Shaping a nanobody against a STAS/SEC14 domain

A phenylalanine on a helix is the landmark of this site on a STAS/SEC14 domain-containing protein from Flavobacteriales. Loops border the helix, and the binder is a nanobody. All structures and outcomes here come from computation, with nothing measured in a laboratory.

Target: MPKSETSILKISKHQETTDLGLLYFFDNYVIAEFNEGVKVNFISFEPCHRLIKKAFGEQDFGFISNRVNSYSIDITEAYLFNKAFPNAKTYATVTYNLSSKKVTEIENHFFKFNKQDFNSLAEAITWVRQTLEK

Starting binder: QVQLQESGGGVVGPGGSLRLACAFSGRTDDIEVVAWFRQTPGEERDFVAAIPMKGGLRSYGDFVEGRFTITRDNAKNTVNLQMNFLKPEDTADYYCAALAYGEGYGQILYWGQGTQVTVSS

Predicted starting complex, target first:
């Protein structure tokens, strides 16, 4: 991640630490930076689910996966995630190498969110904010 | 570690059919999803199809338009891509990829060496 983008995370409203990693909350979107080697499935994501529901309730929100670390998501559980977040209007992924980009392309074919892939956190935030204004 | 080998490529006329196979070996229990990508010279690899090793879900790139079918045979450690109604624009190198998860490793994407499909008029 470019150094010019690290300051973006410093202006979040608040941050939460979970076993999966860090969540950075903004007015209507959240940025997740999960730890190296974790496995994200419906059970392990439950604390994040609670925090997101606390922050946004039933309001439309955006989710940004800032993939500075390598971790896995259980694709066979995509249907559970698709049902659990009806008010997630965007799912942006930010990747920093070709291997992670191809993994994200596979994931995108199983998750039903409005998904976009980016090489820059700033571009992802721009897209999320614009999409939520519509 | 996982090793992949593609086979079944070749030359076919427009409207013809080919069946690609991806054989995988090594730590095959770690494989969660197998996918096919294709690549033309000077371009990035494009998604063709994917199948999880569990369950019945399958997914295809939009350009497939119902012409290809991905299947798996877990007993033989293979995934196949049946390609029907081939068009000249389907000419590419076809790669299989295995998305594996190992405890303590996280996620690793393994690639085969590719098999050439040529659709000539």
């Amino acid at each position: 991640m470019p150094k010019s983008e690290t300051s973006i995370l410093k202006i979040s409203k608040h941050q939460e630490t979970t076993d999966l990693g860090l969540l950075y909350f903004f007015d209507n979107y959240v940025i997740a930076e999960f730890n190296e080697g974790v496995k994200v499935n419906f059970i392990s994501f439950e604390p994040c689910h609670r925090l997101i529901k606390k922050a946004f309730g039933e309001q439309d929100f955006g989710f940004i996966s800032n993939r500075v670390n390598s971790y896995s998501i259980d694709i066979t559980e995509a249907y559970l995630f698709n049902k659990a977040f009806p008010n997630a209007k965007t799912y942006a992924t930010v990747t920093y190498n070709l291997s992670s980009k191809k993994v994200t392309e596979i994931e995108n074919h199983f998750f039903k969110f409005n998904k976009q892939d980016f090489n820059s956190l700033a571009e992802a935030i721009t897209w999320v904010r614009q999409t939520l204004e519509k | 570690q996982v090793q992949l080998q593609e086979s079944g490529g070749g030359v076919v006329g427009p409207g013809g059919s080919l069946r690609l196979a991806c054989a995988f070996s090594g730590r095959t229990d770690d494989i969660e999803v197998v996918a096919w990508f294709r690549q033309t010279p000077g371009e990035e690899r494009d998604f063709v199809a994917a199948i999880p090793m569990k369950g019945g879900l399958r997914s295809y790139g939009d350009f497939v338009e119902g012409r290809f079918t991905i299947t798996r045979d877990n007993a033989k450690n293979t995934v196949n891509l049946q390609m029907n109604f081939l068009k000249p624009e389907d000419t590419a190198d076809y790669y299989c990829a295995a998305l594996a998860y190992g405890e303590g490793y996280g996620q690793i994407l393994y690639w085969g060496q590719g098999t050439q499909v040529t659709v000539s008029s």

Numbering runs sequentially along each chain, without an antibody scheme. Changes are always to the binder, in its framework or its recognition loops, CDR1 to CDR3. Each candidate is built on the best design so far, initially the starting binder.

Following P52→V + Y101→P + Q107→T, how does binding compare with the starting design? Prediction: it is comparable, so the starting design stays. In CDR2, valine keeps proline's contacts with target T76 and F110. In CDR3, P101 gives up tyrosine's packing against target K39 and S72, while T107 keeps target S72 but loses Y71. Those lost contacts may matter little, or be offset.

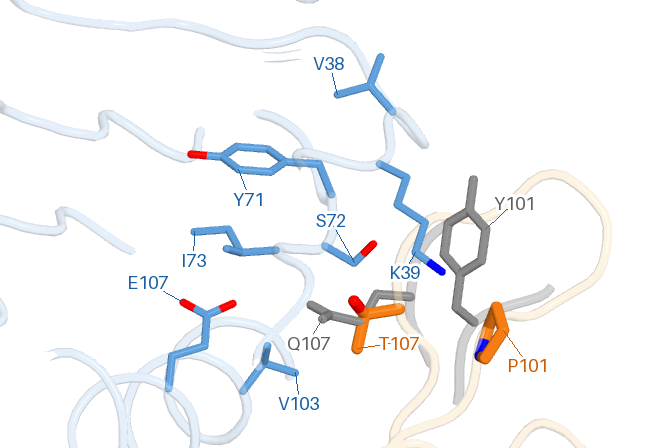
Q107→T and Y101→P near target K39, Y71 and S72, with old side chains gray, new ones orange and target residues blue. Here and below, any dashes link polar atoms that lie close in one sampled model; a bond that most other predictions lack is treated as absent in the text.

Does E32→Q + P52→V + Y101→I undermine what the starting design does well? Prediction: no, it builds on it, and these changes carry forward. In CDR1, position 32 trades a salt bridge with target K39 for packing on I75 and hydrogen bonds to the backbone of I73 and I75. Glutamine's amide can donate hydrogen bonds where glutamate cannot, which may explain the gain, though no change is isolated. V52 keeps target F110, I101 keeps target S72, and binder V33 gains target I106.

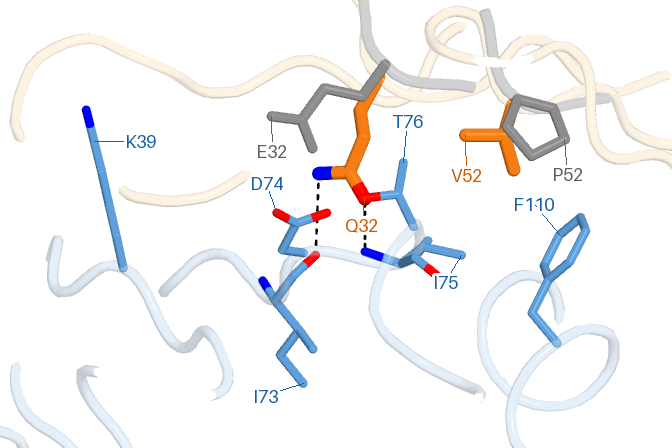
E32→Q and P52→V with target K39, I73, I75, T76 and F110.

Does R58→F + L99→F + L109→T make the association less stable? Prediction: yes, much less stable. In CDR2, either residue at 58 only grazes target F110. In CDR3, F99 extends leucine's contact with target V103 to K102 and I106, while T109 exchanges packing on target K102 and V103 for a hydrogen bond to S99. Binder Q32 loses target I75, and binder A35 loses I106. Crowding by the ring or loss of leucine's hydrophobic cover could be responsible.

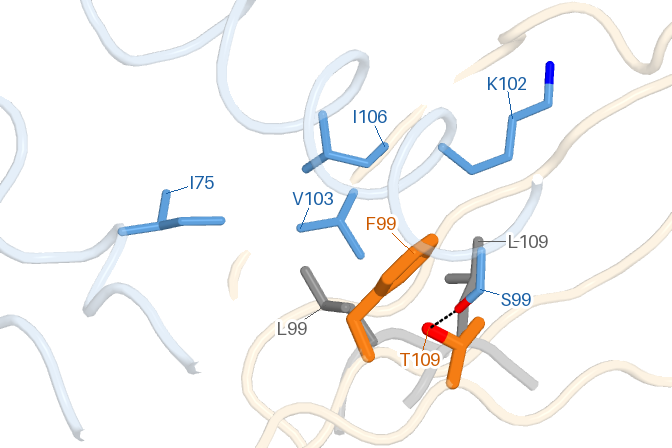
L99→F and L109→T with target S99, K102, V103 and I106.

Does G55→N + Y105→G weaken the interaction? Prediction: no, it tightens, and both changes are kept. In CDR2, N55 brushes target T76, where glycine had no steady contact. In CDR3, position 105 loses a backbone hydrogen bond to target S70 and lies lightly against G37, V38, Y71 and S72. Binder K54 now packs on target T76, and binder Q107 hydrogen-bonds to target E107. Glycine's flexibility may let CDR3 settle, but the credit cannot be divided.

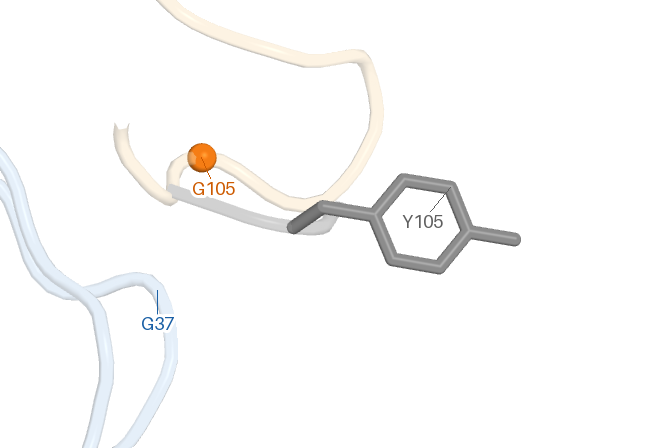
Y105→G near target G37, with the old binder laid onto the new pose.

Does the Q32→I + E103→P variant bind more tightly than the best design so far? Prediction: no, less tightly, so it is dropped. Isoleucine cannot form glutamine's side-chain hydrogen bond to the target I75 backbone, and it loses the packing too. Binder I101 also leaves target S72. Position 103 in CDR3 has no steady contact either way, although proline could restrict the loop.

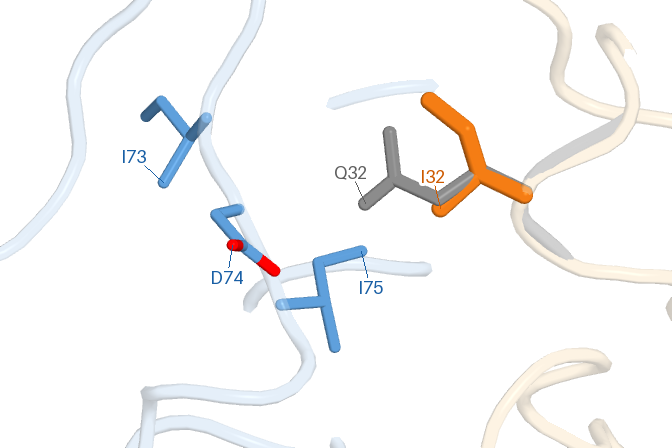
Q32→I beside target I73, D74 and I75.

True or false: K54→Y + N55→T + I101→H would boost affinity. Prediction: false, affinity falls sharply. Packing on target T76 passes from binder position 54 to 55. H101 merely skims target S72, where isoleucine packed, and binder Q107 loses its hydrogen bond to target E107. Looser CDR3 contact may contribute, but these shifts do not fully explain so large a fall.

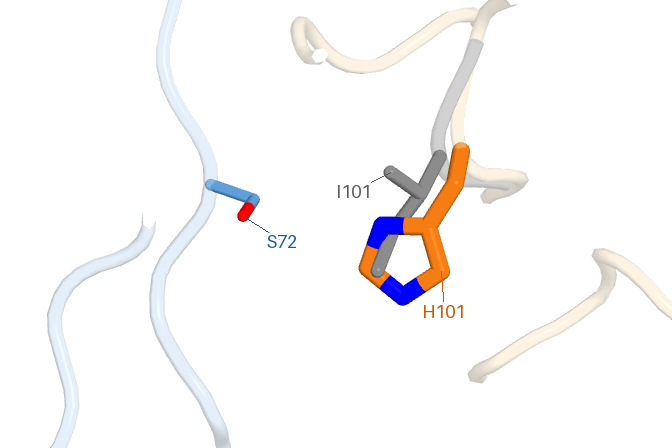
I101→H beside target S72.

Following A35→W + S59→T + L99→Y, how does binding compare with the best design so far? Prediction: it is far worse. No reliable bound arrangement emerges, so the new contacts are unknown. Beforehand, A35 in CDR1 packs on target I106, L99 on target V103, and S59 in CDR2 on target H109 and F110, with a hydrogen bond to the H109 backbone. The large aromatic replacements plausibly overfill the space against the helix.

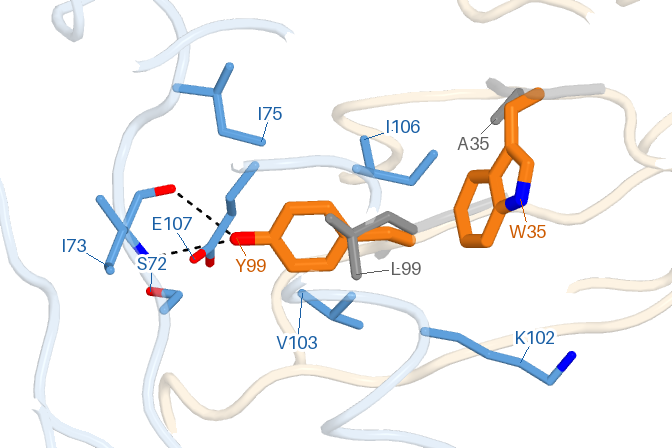
L99→Y and A35→W with target K102, V103 and I106.

Does A50→I + Q107→H undermine the best design so far? Prediction: yes, it does. In CDR2, I50 adds target I106 to alanine's contact with F110. H107 trades glutamine's hydrogen bonds with target S70 and E107 for bonds to the backbone of Y71 and I73. Meanwhile, binder V33 and A35 lose target I106, and binder Q32 loses its bond to I75. The added bulk may displace CDR1.

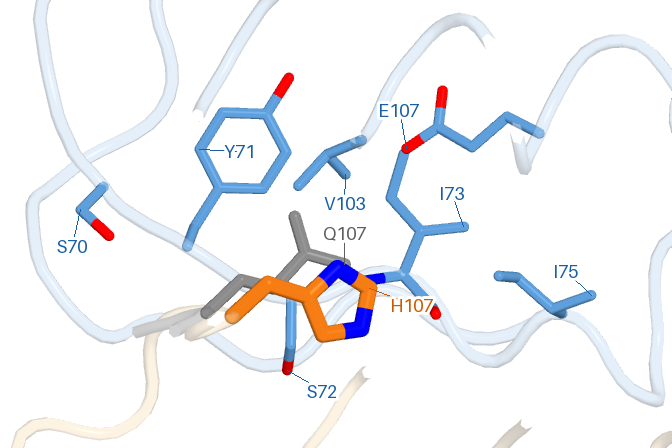
Q107→H with target S70, Y71, S72, I73 and E107.

Does Q107→S make the association less stable? Prediction: no, it becomes more stable, and serine is retained. The binder's backbone hydrogen bond to target S70 survives. Serine gives up the bond to target E107 and packing on Y71 and S72, but hydrogen-bonds to the Y71 backbone and packs on V103. This change stands alone, so the gain belongs to it; a short polar side chain seems to fit between loop and helix.

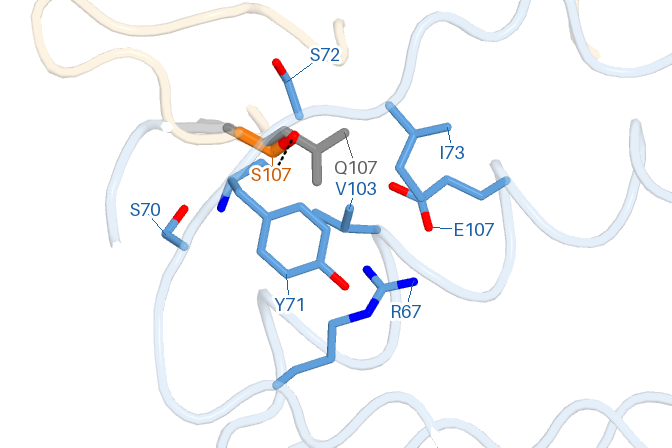
Q107→S with target S70, Y71, S72, V103 and E107.

Does G106→W weaken the interaction? Prediction: yes, it weakens it. This CDR3 glycine lightly touches target G37, S70 and Y71, whereas tryptophan packs on E36, S70 and Y71. Binder S107 loses its backbone hydrogen bond to target S70 and gains one with Y71. The extra packing apparently fails to repay the disturbance to the loop.

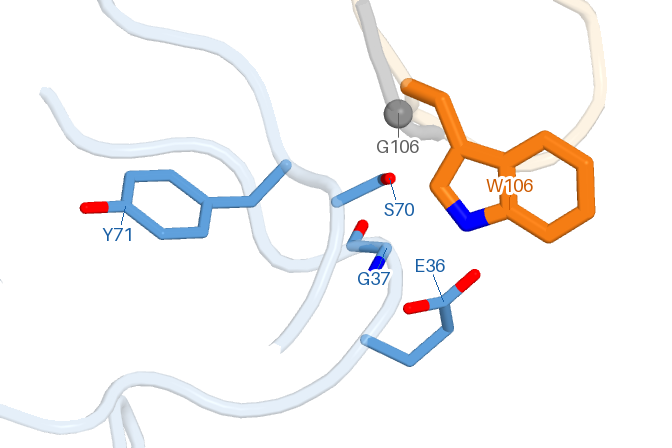
G106→W with target E36, G37, S70 and Y71.

Does the A50→L + L57→R + G104→S variant bind more tightly than the best design so far? Prediction: no, less tightly. L50 adds target H109 to its F110 contact. In CDR2, R57 keeps leucine's contact with target F110 and hydrogen-bonds to the H109 backbone, while binder S59 loses both of those interactions. Binder A35 again loses target I106, suggesting crowding from position 50. In CDR3, S104 stays peripheral, near target G37 like the glycine.

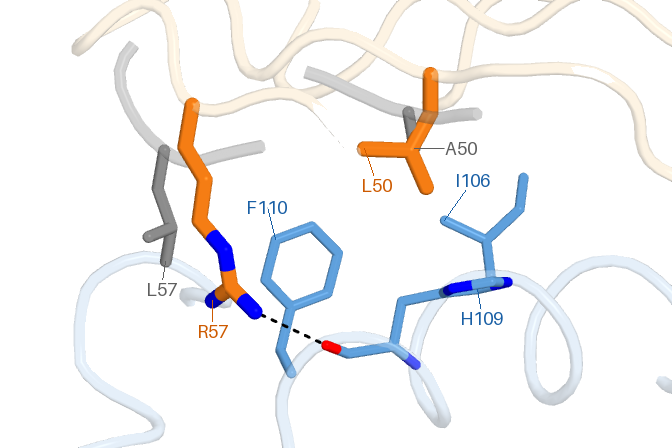
A50→L and L57→R with target I106, H109 and F110.

True or false: L99→F + G104→M + G106→E would boost affinity. Prediction: false, affinity drops steeply. F99 keeps target V103 and I106 and adds I75, while M104 and E106 only skirt the target loops, as the glycines did. The contacts do not explain the drop, though an oversized ring or lost glycine flexibility might.

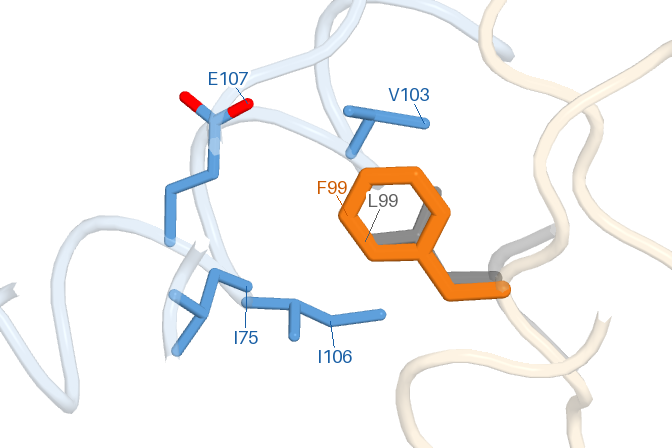
L99→F with target I75, V103 and I106.

Following N55→V, how does binding compare with the best design so far? Prediction: it is about the same, and asparagine stays. Valine turns a glancing contact with target T76 into packing, which appears to add little here.

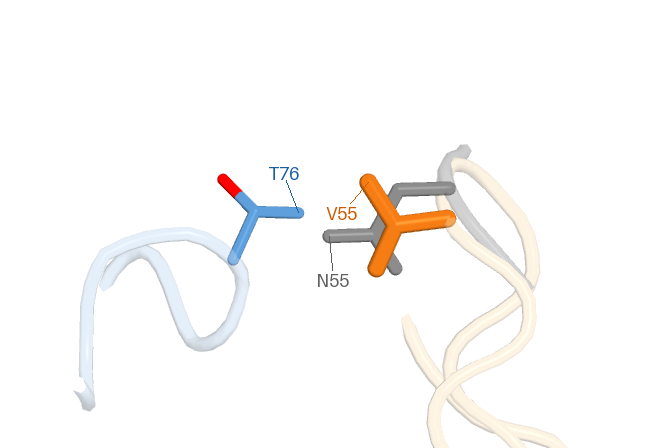
N55→V beside target T76.

Does Q32→R + R58→T + I101→P undermine the best design so far? Prediction: yes, severely. R32 hydrogen-bonds to target S72, abandoning glutamine's hold on I73 and I75. T58, like arginine, hardly meets target F110. P101 loses target S72, and binder G105 and S107 lose hydrogen bonds to target S72 and Y71, respectively. Proline at 101 was tolerated in the first candidate, so the arginine or the altered surroundings may matter.

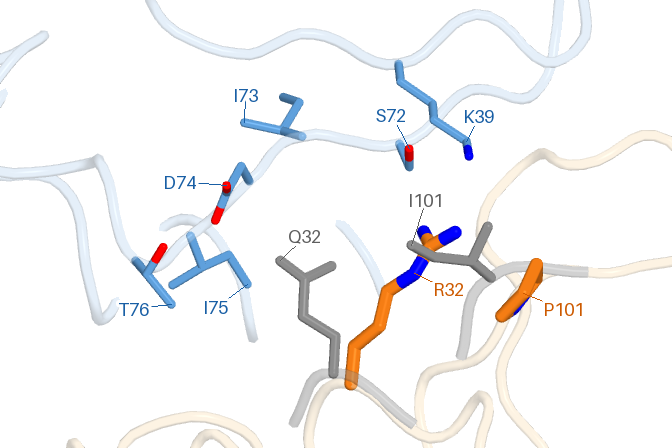
Q32→R and I101→P with target K39, S72, I73 and I75.

Does K54→Y + I101→Q make the association less stable? Prediction: yes, far less stable. Y54 packs on target T76 as lysine did, while Q101 replaces packing on target S72 with faint contact to K39 and S72. Weaker packing may contribute, but both candidates containing Y54 fare badly, so the cause remains unresolved.

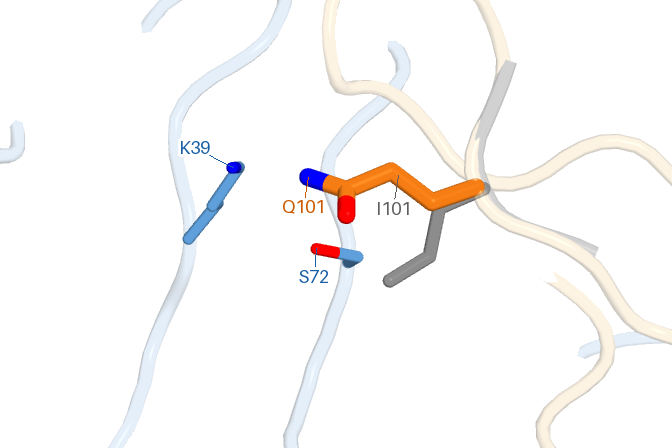
I101→Q with target K39 and S72.

The best design overall carries E32→Q + P52→V + G55→N + Y101→I + Y105→G + Q107→S. It has a confidently modelled interface and is predicted to bind far better than the starting binder.

Final binder: QVQLQESGGGVVGPGGSLRLACAFSGRTDDIQVVAWFRQTPGEERDFVAAIVMKNGLRSYGDFVEGRFTITRDNAKNTVNLQMNFLKPEDTADYYCAALAIGEGGGSILYWGQGTQVTVSS

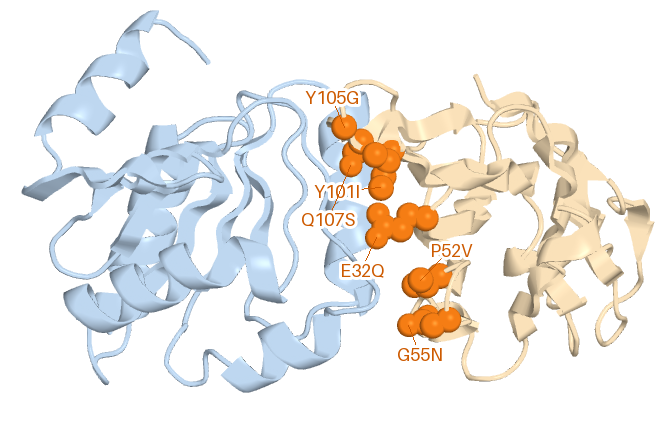
The final complex, with target pale blue, binder pale orange and side chains that differ from the start as orange spheres.

The predictions favor compact, mostly hydrophobic packing against the target helix. Binder A50, V52 and L57 meet target F110, with S59 hydrogen-bonding to the H109 backbone. Binder V33, A35, L99 and L109 cover target I106 and its neighbors, supported by framework F37, F47 and W111. Along the target loop from S70 to I75, they favor backbone hydrogen bonding from binder Q32 and a small polar S107, alongside a flexible G105 and aliphatic I101. Binder position 55 accepts either asparagine or valine.

The predictions disfavor tryptophan at binder position 106. On the less certain evidence of combined changes, they also discourage aromatic residues at 35, 54 and 99, larger side chains at 50, replacing Q32, and polar residues at 101. Added contact is a poor guide when it displaces existing packing or hydrogen bonds.